# Mutating a nanobody against a Clostridium tunisiense ACT domain-containing protein

The target is an ACT domain-containing protein from Clostridium tunisiense.

Target sequence: MQVNARLSEGIVSFVRIVNYLRRKEIEIKSINMRSSEGSIIYINMDFSDVHSQKYIINNISKLEDVESIEVV

Starting nanobody, numbered sequentially along the chain: QVQLVESGGGLVQAGGSLRLSCAASGIIDVIKYMGWYRQAPGKERELVAGISSGGTKIYYADSVKGRFTISRDNAKNTVYLQMNSLKPEDTAVYYCAANYGKRAVFAYWGQGTQVTVSS

A model of the two together, with the target as the first chain:
Amino acid sequence: MQVNARLSEGIVSFVRIVNYLRRKEIEIKSINMRSSEGSIIYINMDFSDVHSQKYIINNISKLEDVESIEVV
Amino acid sequence: QVQLVESGGGLVQAGGSLRLSCAASGIIDVIKYMGWYRQAPGKERELVAGISSGGTKIYYADSVKGRFTISRDNAKNTVYLQMNSLKPEDTAVYYCAANYGKRAVFAYWGQGTQVTVSS
């Protein structure tokens, strides 16, 4: 499952989402981050099929600095 | 993934009303925010109205406050835009949008429905 997310707090958002997913024991197969203007970052993540798409989306959406989520 | 299908657009005289509908399908039970944008010819797309999944956070652009009402029917996975007291400047293509996040920053878009208001 591949997800694109827009986050609002730059590198702090990147560290926060990775730490959050680690605490939830959600395996990330790959992760790519791209900086944009201001503190906006775009993250592409690839997940194993162990968890449902709804579970992954719901967990990512709990983070305050996640502005949008797209399943690819 | 989310598919969004708009309906209810058309031609209406100034002062008239239209109700737009946006039906969502796909992975929809975790959508956190939906909204309506519009784009008139030669203009940038603007956010017209937005509503959270719980219905507790509602946004309207100043140009439509008091005339437009956004509502959501979670049982039908449908968002509505009731447009009253229509003006020629409301003429635009209206787009439904959705986000799995809680902000008015949208990843999923419909194809649009034309609204034309004649004077």
């Amino acid at each position: 499952m591949q997800v694109n997310a827009r986050l609002s707090e730059g590198i702090v958002s990147f560290v926060r989402i990775v730490n959050y997913l680690r605490r939830k024991e959600i395996e990330i197969k790959s992760i790519n981050m791209r900086s944009s203007e201001g503190s906006i970052i775009y993250i592409n993540m690839d997940f194993s099929d162990v968890h449902s798409q709804k579970y992954i989306i719901n967990n990512i959406s709990k983070l305050e600095d996640v502005e949008s989520i797209e399943v690819v | 993934q989310v598919q969004l299908v708009e309906s209810g657009g058309g031609l209406v005289q100034a002062g008239g009303s239209l109700r737009l509908s946006c039906a969502a399908s796909g992975i929809i039970d975790v959508i956190k925010y939906m909204g309506w944008y519009r784009q008139a010819p030669g203009k940038e797309r603007e956010l017209v109205a937005g509503i959270s999944s719980g219905g507790t956070k509602i946004y309207y652009a100043d140009s439509v406050k008091g005339r437009f009402t956004i509502s959501r029917d979670n049982a039908k996975n449908t968002v509505y835009l009731q447009m009253n007291s229509l003006k020629p400047e409301d003429t635009a293509v209206y787009y439904c949008a959705a986000n799995y996040g809680k902000r008015a920053v949208f990843a999923y878009w419909g194809q649009g429905t034309q609204v034309t208001v004649s004077s």

All structures and changes in binding described here are computed predictions, not laboratory measurements.

## V30L + R103K

The first candidate combines V30L in CDR1 with R103K in CDR3, and predicted binding is essentially unchanged. Both mutations are conservative: one lengthens an aliphatic side chain, and the other exchanges two positive residues. Neither this candidate nor the starting nanobody is placed reliably on the target, so there are no contacts to compare. The starting design remains the current lead.

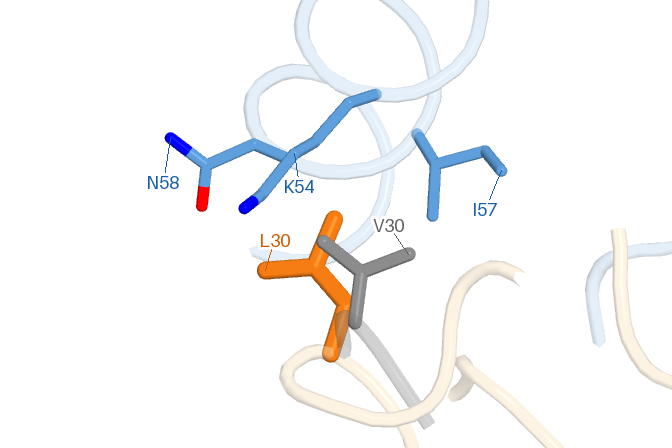
V30L near target Lys54, Ile57 and Asn58, with the old side chain gray, the new one orange and target residues blue. Only one of the repeated predictions is pictured each time, with dashes for its possible hydrogen bonds; the discussion ignores those that don't recur across predictions.

## D29F + G101A

With D29F + G101A, the modelled interaction gets weaker. CDR1 trades a carboxylate for an aromatic ring, while CDR3 gains a methyl group at a flexible glycine. The binding geometry is too uncertain to say which matters, and neither is kept.

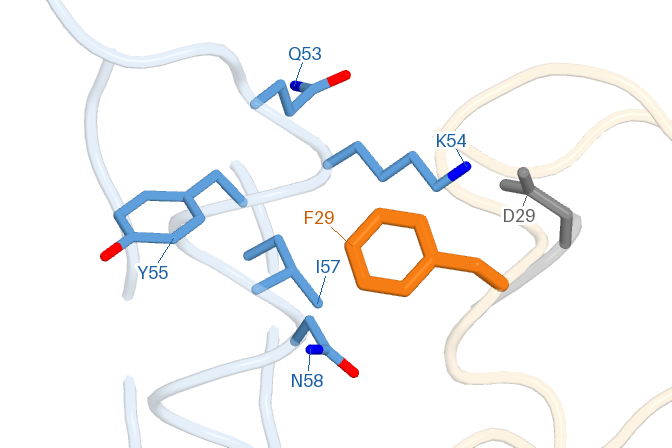
D29F with target Gln53, Lys54, Tyr55, Ile57 and Asn58.

## G101N + Y108M

Pairing G101N with Y108M gives a predicted loss. These CDR3 mutations put a polar amide in place of glycine and a flexible thioether in place of a phenol. With no dependable model of the complex, contacts cannot explain the result.

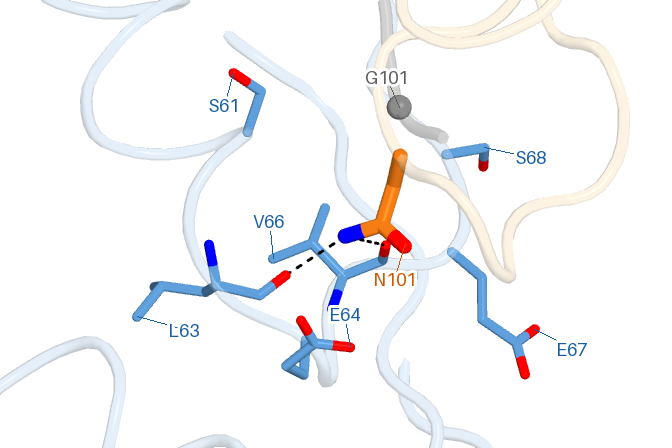
G101N with nearby target residues, including Ser61, Val66 and Glu67.

## K32R + V105H

K32R + V105H leaves predicted binding about where it was. Position 32 in CDR1 stays positive, and position 105 in CDR3 becomes larger and more polar. The nanobody's orientation is still unresolved, and the current lead stays as it is.

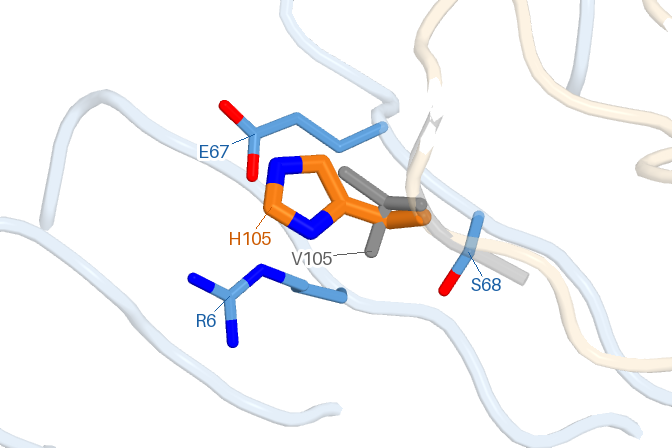
V105H beside target Arg6, Glu67 and Ser68.

## D29E + R103L + Y108D

The candidate carrying D29E + R103L + Y108D is inferior by the score. It lengthens a CDR1 acid and makes CDR3 more negative, by removing an arginine and replacing a tyrosine with aspartate. Either the charge shift or the missing ring could be responsible, but there are no trustworthy contacts to check this against.

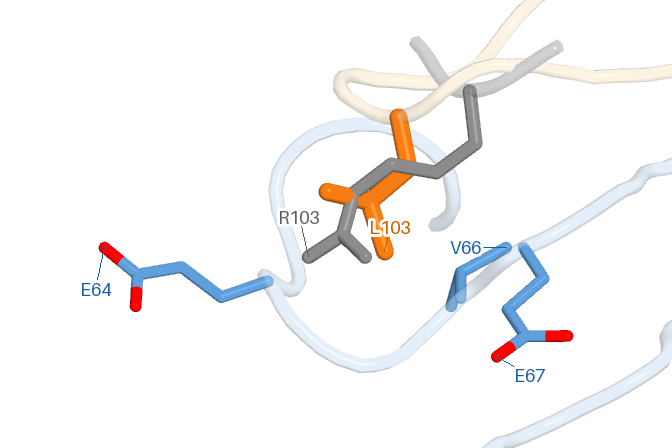
R103L beside target Glu64, Val66 and Glu67.

## K32Y + N99H

Predicted binding is reduced by K32Y + N99H. Rings replace a flexible lysine in CDR1 and a small amide in CDR3. Again the complex is poorly defined, so the cause stays open and the starting design is retained.

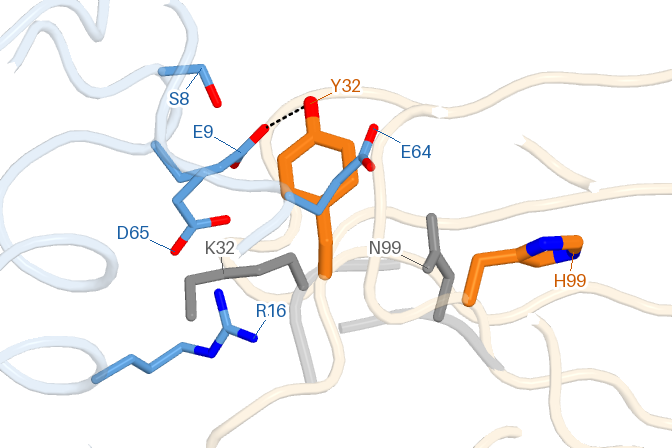
K32Y + N99H with target Ser8, Glu9, Arg16, Glu64 and Asp65, the old binder superimposed on the new pose.

## Y33L + G101V + R103K

With Y33L + G101V + R103K, the modelled interface improves, and this candidate becomes the current lead. The nanobody now has a credible position, against the target helix bearing Gln53 to Ser61 and the strand from Glu67 to Val71.

Binder Val101 nestles among target Ser61, Val66, Glu67 and Ile69, where helix and strand lie together. A branched hydrophobic side chain can fill space that glycine leaves empty, and it also restricts the loop. Binder Lys103 lies against target Glu67 and hydrogen bonds to the backbone of target Glu64 and Val66. Leu33 in CDR1 makes no consistent contact.

Val101 is an appealing explanation, especially as R103K made no difference alongside V30L. Still, no candidate isolates it, and Leu33 could act indirectly. All three mutations are carried forward.

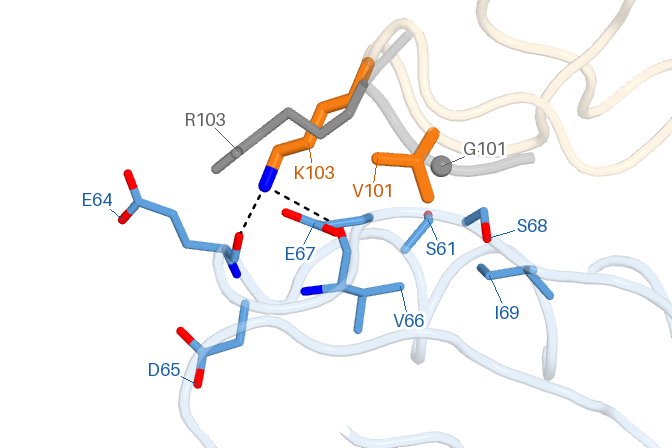
G101V + R103K with target Ser61 and the stretch from Glu64 to Ile69.

## I27F + D29Y

Introducing I27F + D29Y into CDR1 produces a large predicted loss. In the current lead, binder Ile27 touches target Gln53 and Val71, and binder Asp29 forms a salt bridge with Lys54 on the target helix. Tyrosine cannot supply that negative charge, and two aromatic rings may be hard to accommodate here. The candidate no longer docks convincingly, so both explanations are inferences from the old contacts.

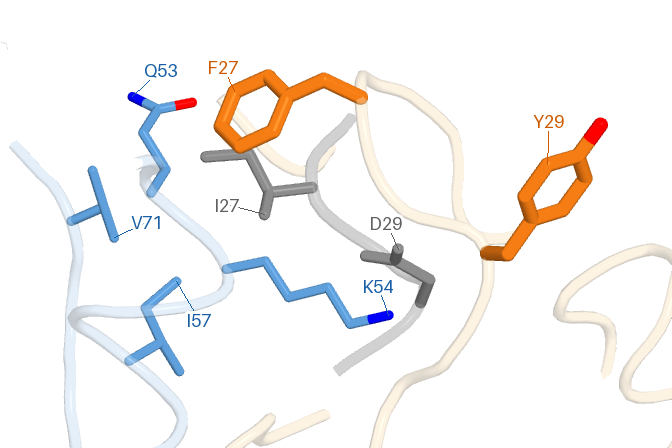
I27F + D29Y laid onto the earlier pose, with target Gln53, Lys54, Ile57 and Val71.

## Y100K + Y108W

Y100K + Y108W makes the modelled interaction much weaker. Binder Tyr100 normally spans target Ile57 and Ile69, a hydrophobic surface shared by helix and strand that is probably a poor home for a lysine's charge. Binder Tyr108 rests against target Glu70 and hydrogen bonds to the backbone of Val71, a geometry that the larger tryptophan may not reproduce. With both tyrosines replaced, the nanobody's placement becomes uncertain.

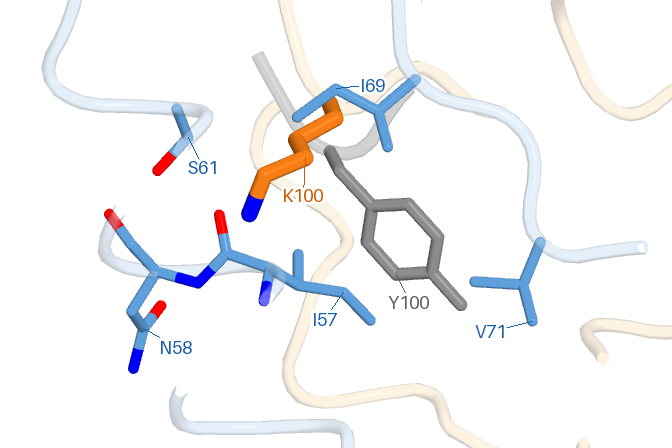
Y100K on the earlier pose, with target Ile57, Asn58, Ser61, Ile69 and Val71.

## D29P + V101P

The D29P + V101P candidate is far inferior by the score. It gives up the acid that pairs with target Lys54 and the valine seated by target Val66 and Ile69, and no clear binding mode remains. Proline also removes a backbone NH and constrains the chain, so either loop may be distorted.

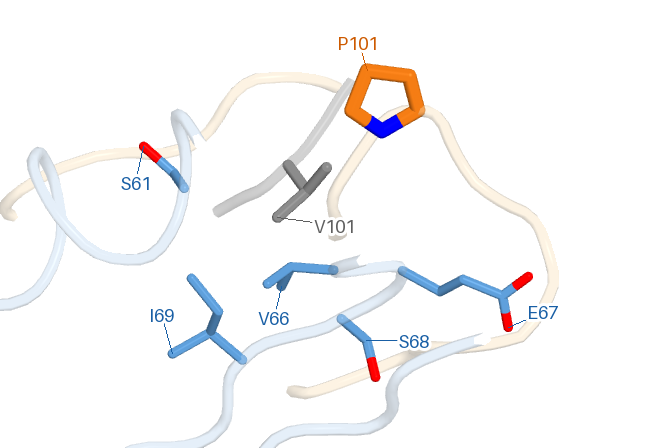
V101P overlaid on the earlier pose, with target Ser61 and Val66 through Ile69.

## I31L + A107P

The I31L + A107P candidate is superior by the score and takes over as the current lead. Position 31 in CDR1 has no persistent contact with either side chain. In CDR3, Ala107 touched target Glu70, whereas Pro107 sits against Ser68 on the same strand. Proline may hold this part of the loop in a suitable shape, although its effect cannot be separated from that of Leu31.

Binder Lys103 meanwhile loses its hydrogen bond to the backbone of target Val66, which suggests that this bond is dispensable.

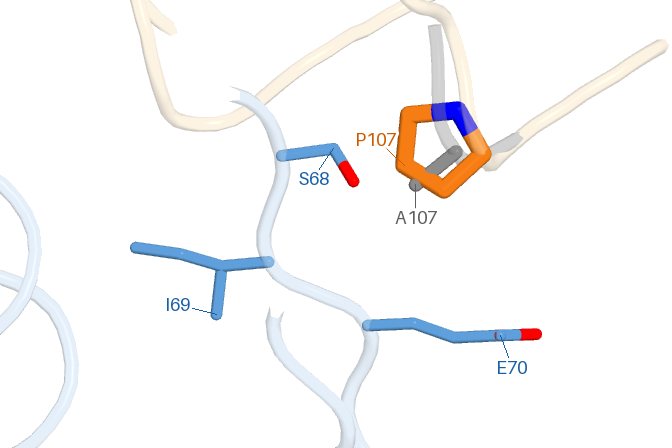
A107P alongside target Ser68, Ile69 and Glu70.

## K32T + Y100K

With K32T + Y100K, the modelled interface deteriorates sharply. Binder Lys32 only grazes target Asn58 and Ser61 in the current lead, while Tyr100 covers target Ile57 and Ile69. As before, a candidate containing Y100K cannot be positioned with confidence. Putting a charge against the two isoleucines is the likelier cause, though Thr32 may contribute.

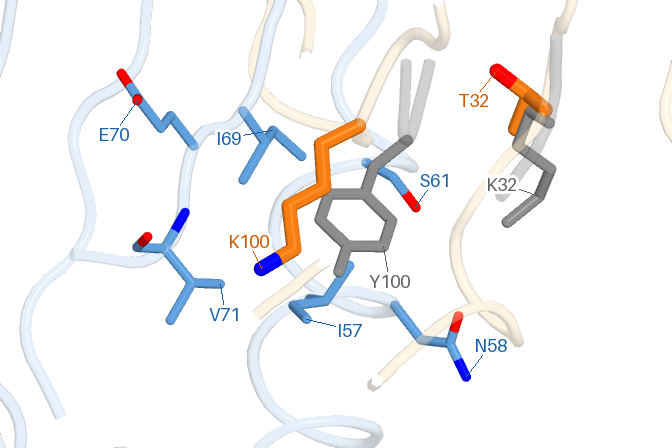
K32T + Y100K on the earlier pose, with target residues including Ile57, Asn58, Ser61 and Ile69.

## D29N + N99D

Predicted binding is greatly reduced by D29N + N99D. These mutations nearly preserve shape but move a negative charge from CDR1 to CDR3, and the docking becomes unreliable. Asn29 cannot form the salt bridge to target Lys54. In the current lead, binder Asn99 hydrogen bonds to the backbone of target Glu67 and touches Ser68. Aspartate lacks the amide donor and would bring its charge near target Glu67 and Glu70, so electrostatics at either site could explain the loss.

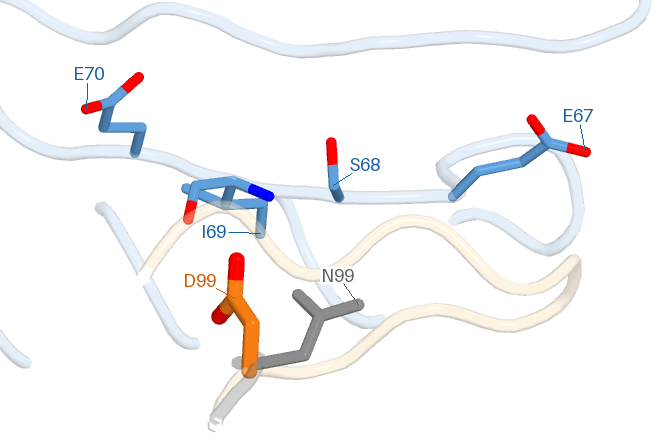
N99D superimposed on the earlier pose, with target Glu67 through Glu70.

## Y100L + V101P + K103R

Y100L + V101P + K103R brings a large predicted loss. Three CDR3 contact residues change together: Tyr100 over the target's two isoleucines, Val101 beside it, and Lys103, which touches target Glu67 and bonds to the backbone of Glu64. The candidate has no well-defined position on the target. Leucine may cover too little surface, and V101P again accompanies a steep drop, but the effects cannot be separated.

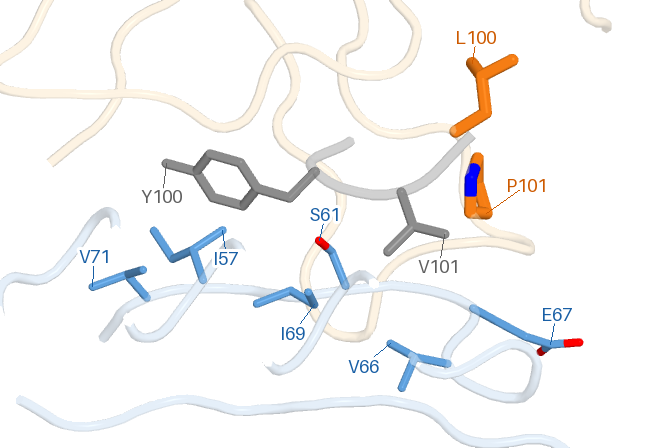
Y100L + V101P on the earlier pose, with target Ile57, Ser61, Val66, Glu67, Ile69 and Val71.

## V30L + A104R + P107G

The modelled interaction gets much weaker with V30L + A104R + P107G. In the current lead, binder Val30 meets target Lys54 and Ile57, Ala104 has no lasting contact, and Pro107 meets target Ser68. The candidate's own contacts are too uncertain to read. Glycine may loosen CDR3, and arginine adds bulk and charge that could disturb the loop. V30L is a less obvious suspect, having been tolerated with R103K in the starting design.

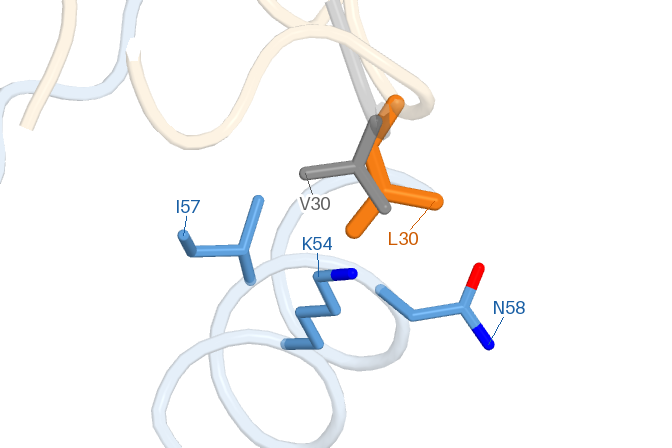
V30L with target Lys54, Ile57 and Asn58.

## K32R + Y100F + P107L

Combining K32R + Y100F + P107L yields a candidate far inferior by the score, with no settled orientation. Arg32 preserves the charge at the rim near target Asn58 and Ser61. Phe100 keeps a ring for target Ile57 and Ile69 but lacks the hydroxyl, and Leu107 removes the backbone constraint beside target Ser68. Losing proline might account for the result, so this does not establish that the hydroxyl is needed.

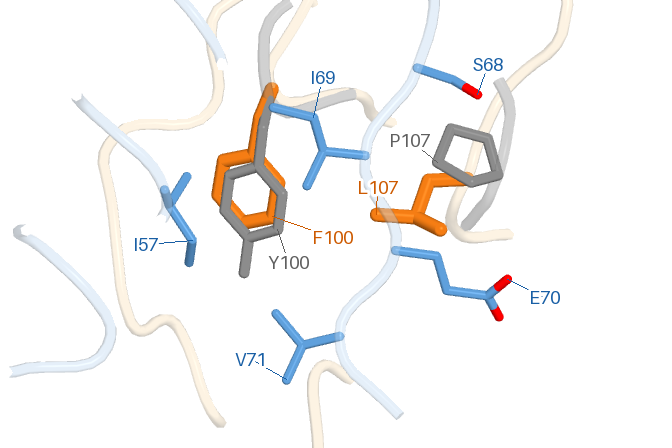
Y100F + P107L laid onto the earlier pose, with target Ile57 and Ser68 through Val71.

## Y100L + P107S

Under Y100L + P107S, the modelled interface deteriorates severely, leaving no dependable contacts. Leucine is hydrophobic but lacks the broad face that tyrosine presents to target Ile57 and Ile69. Serine is more polar and flexible than the proline beside target Ser68. Both positions recur in large predicted losses, and either could be responsible here.

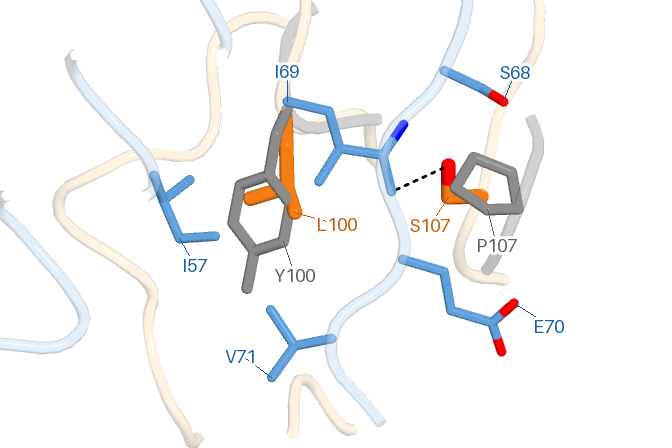
Y100L + P107S with target Ile57 and Ser68 through Val71.

## I28V + V30L

I28V + V30L gives a predicted gain, and both CDR1 mutations are kept. Position 28 makes no regular contact before or after. Binder Leu30 meets target Lys54 and Ile57 just as valine did, but with a longer side chain.

Other binder contacts shift: Ile27 now reaches target Lys54 and Ile57, Pro107 reaches target Ile69, and Lys103 loses its hydrogen bond to the backbone of target Glu64. This looks like CDR1 settling more closely on the helix, although neither mutation can be credited alone. V30L brought no predicted benefit in the first candidate, so any contribution may depend on Val28 or on the mutations accumulated since.

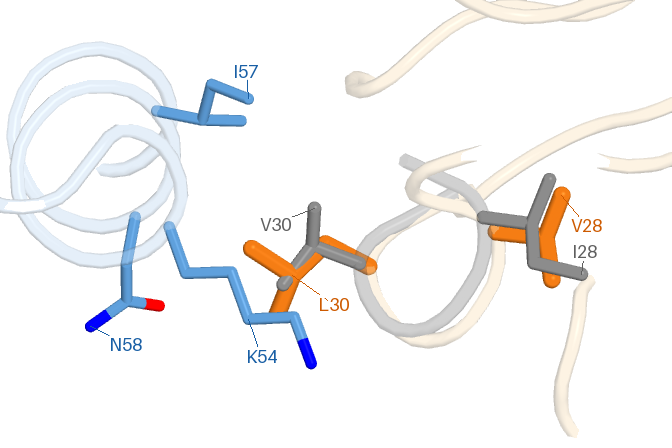
I28V + V30L with target Lys54, Ile57 and Asn58.

## I28V + V30L + I31L + Y33L + G101V + R103K + A107P

This last candidate is the best overall. Its predicted binding is much improved over the starting design, though confidence in the modelled interface is only moderate.

Final sequence: QVQLVESGGGLVQAGGSLRLSCAASGIVDLLKLMGWYRQAPGKERELVAGISSGGTKIYYADSVKGRFTISRDNAKNTVYLQMNSLKPEDTAVYYCAANYVKKAVFPYWGQGTQVTVSS

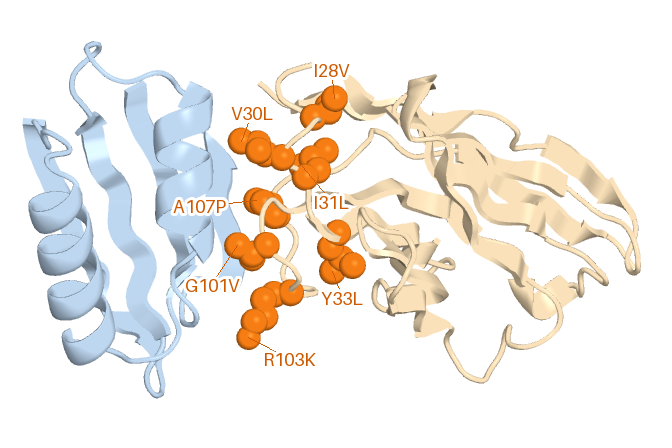
The whole final complex, with the target pale blue, the binder pale orange and side chains that differ from the start as orange spheres.

The predictions favor a binder that covers the target's helix with CDR1 and follows the neighbouring strand with CDR3. On the helix, they favor aliphatic side chains at binder positions 27 and 30, against target Lys54 and Ile57, and an acidic Asp29 to pair with Lys54. Between helix and strand, they favor the aromatic Tyr100 across target Ile57 and Ile69, with a compact, hydrophobic Val101 beside it.

Along the strand, the preferred binder offers hydrogen bonds to the target backbone, from the Asn99 amide to Glu67 and from Tyr108 to Val71, with a rigid Pro107 against target Ser68 to Glu70. Binder Val105 touches target Arg6, and Lys103 stays against target Glu67, although its earlier hydrogen bonds appear unnecessary.

The predictions argue against removing the charge at binder position 29, placing aromatics at 27 and 29, or introducing aspartate at 99 or proline at 101. They also discourage replacing Tyr100, Pro107 or Tyr108. Because every candidate carries several mutations, each of these single-position preferences remains an inference.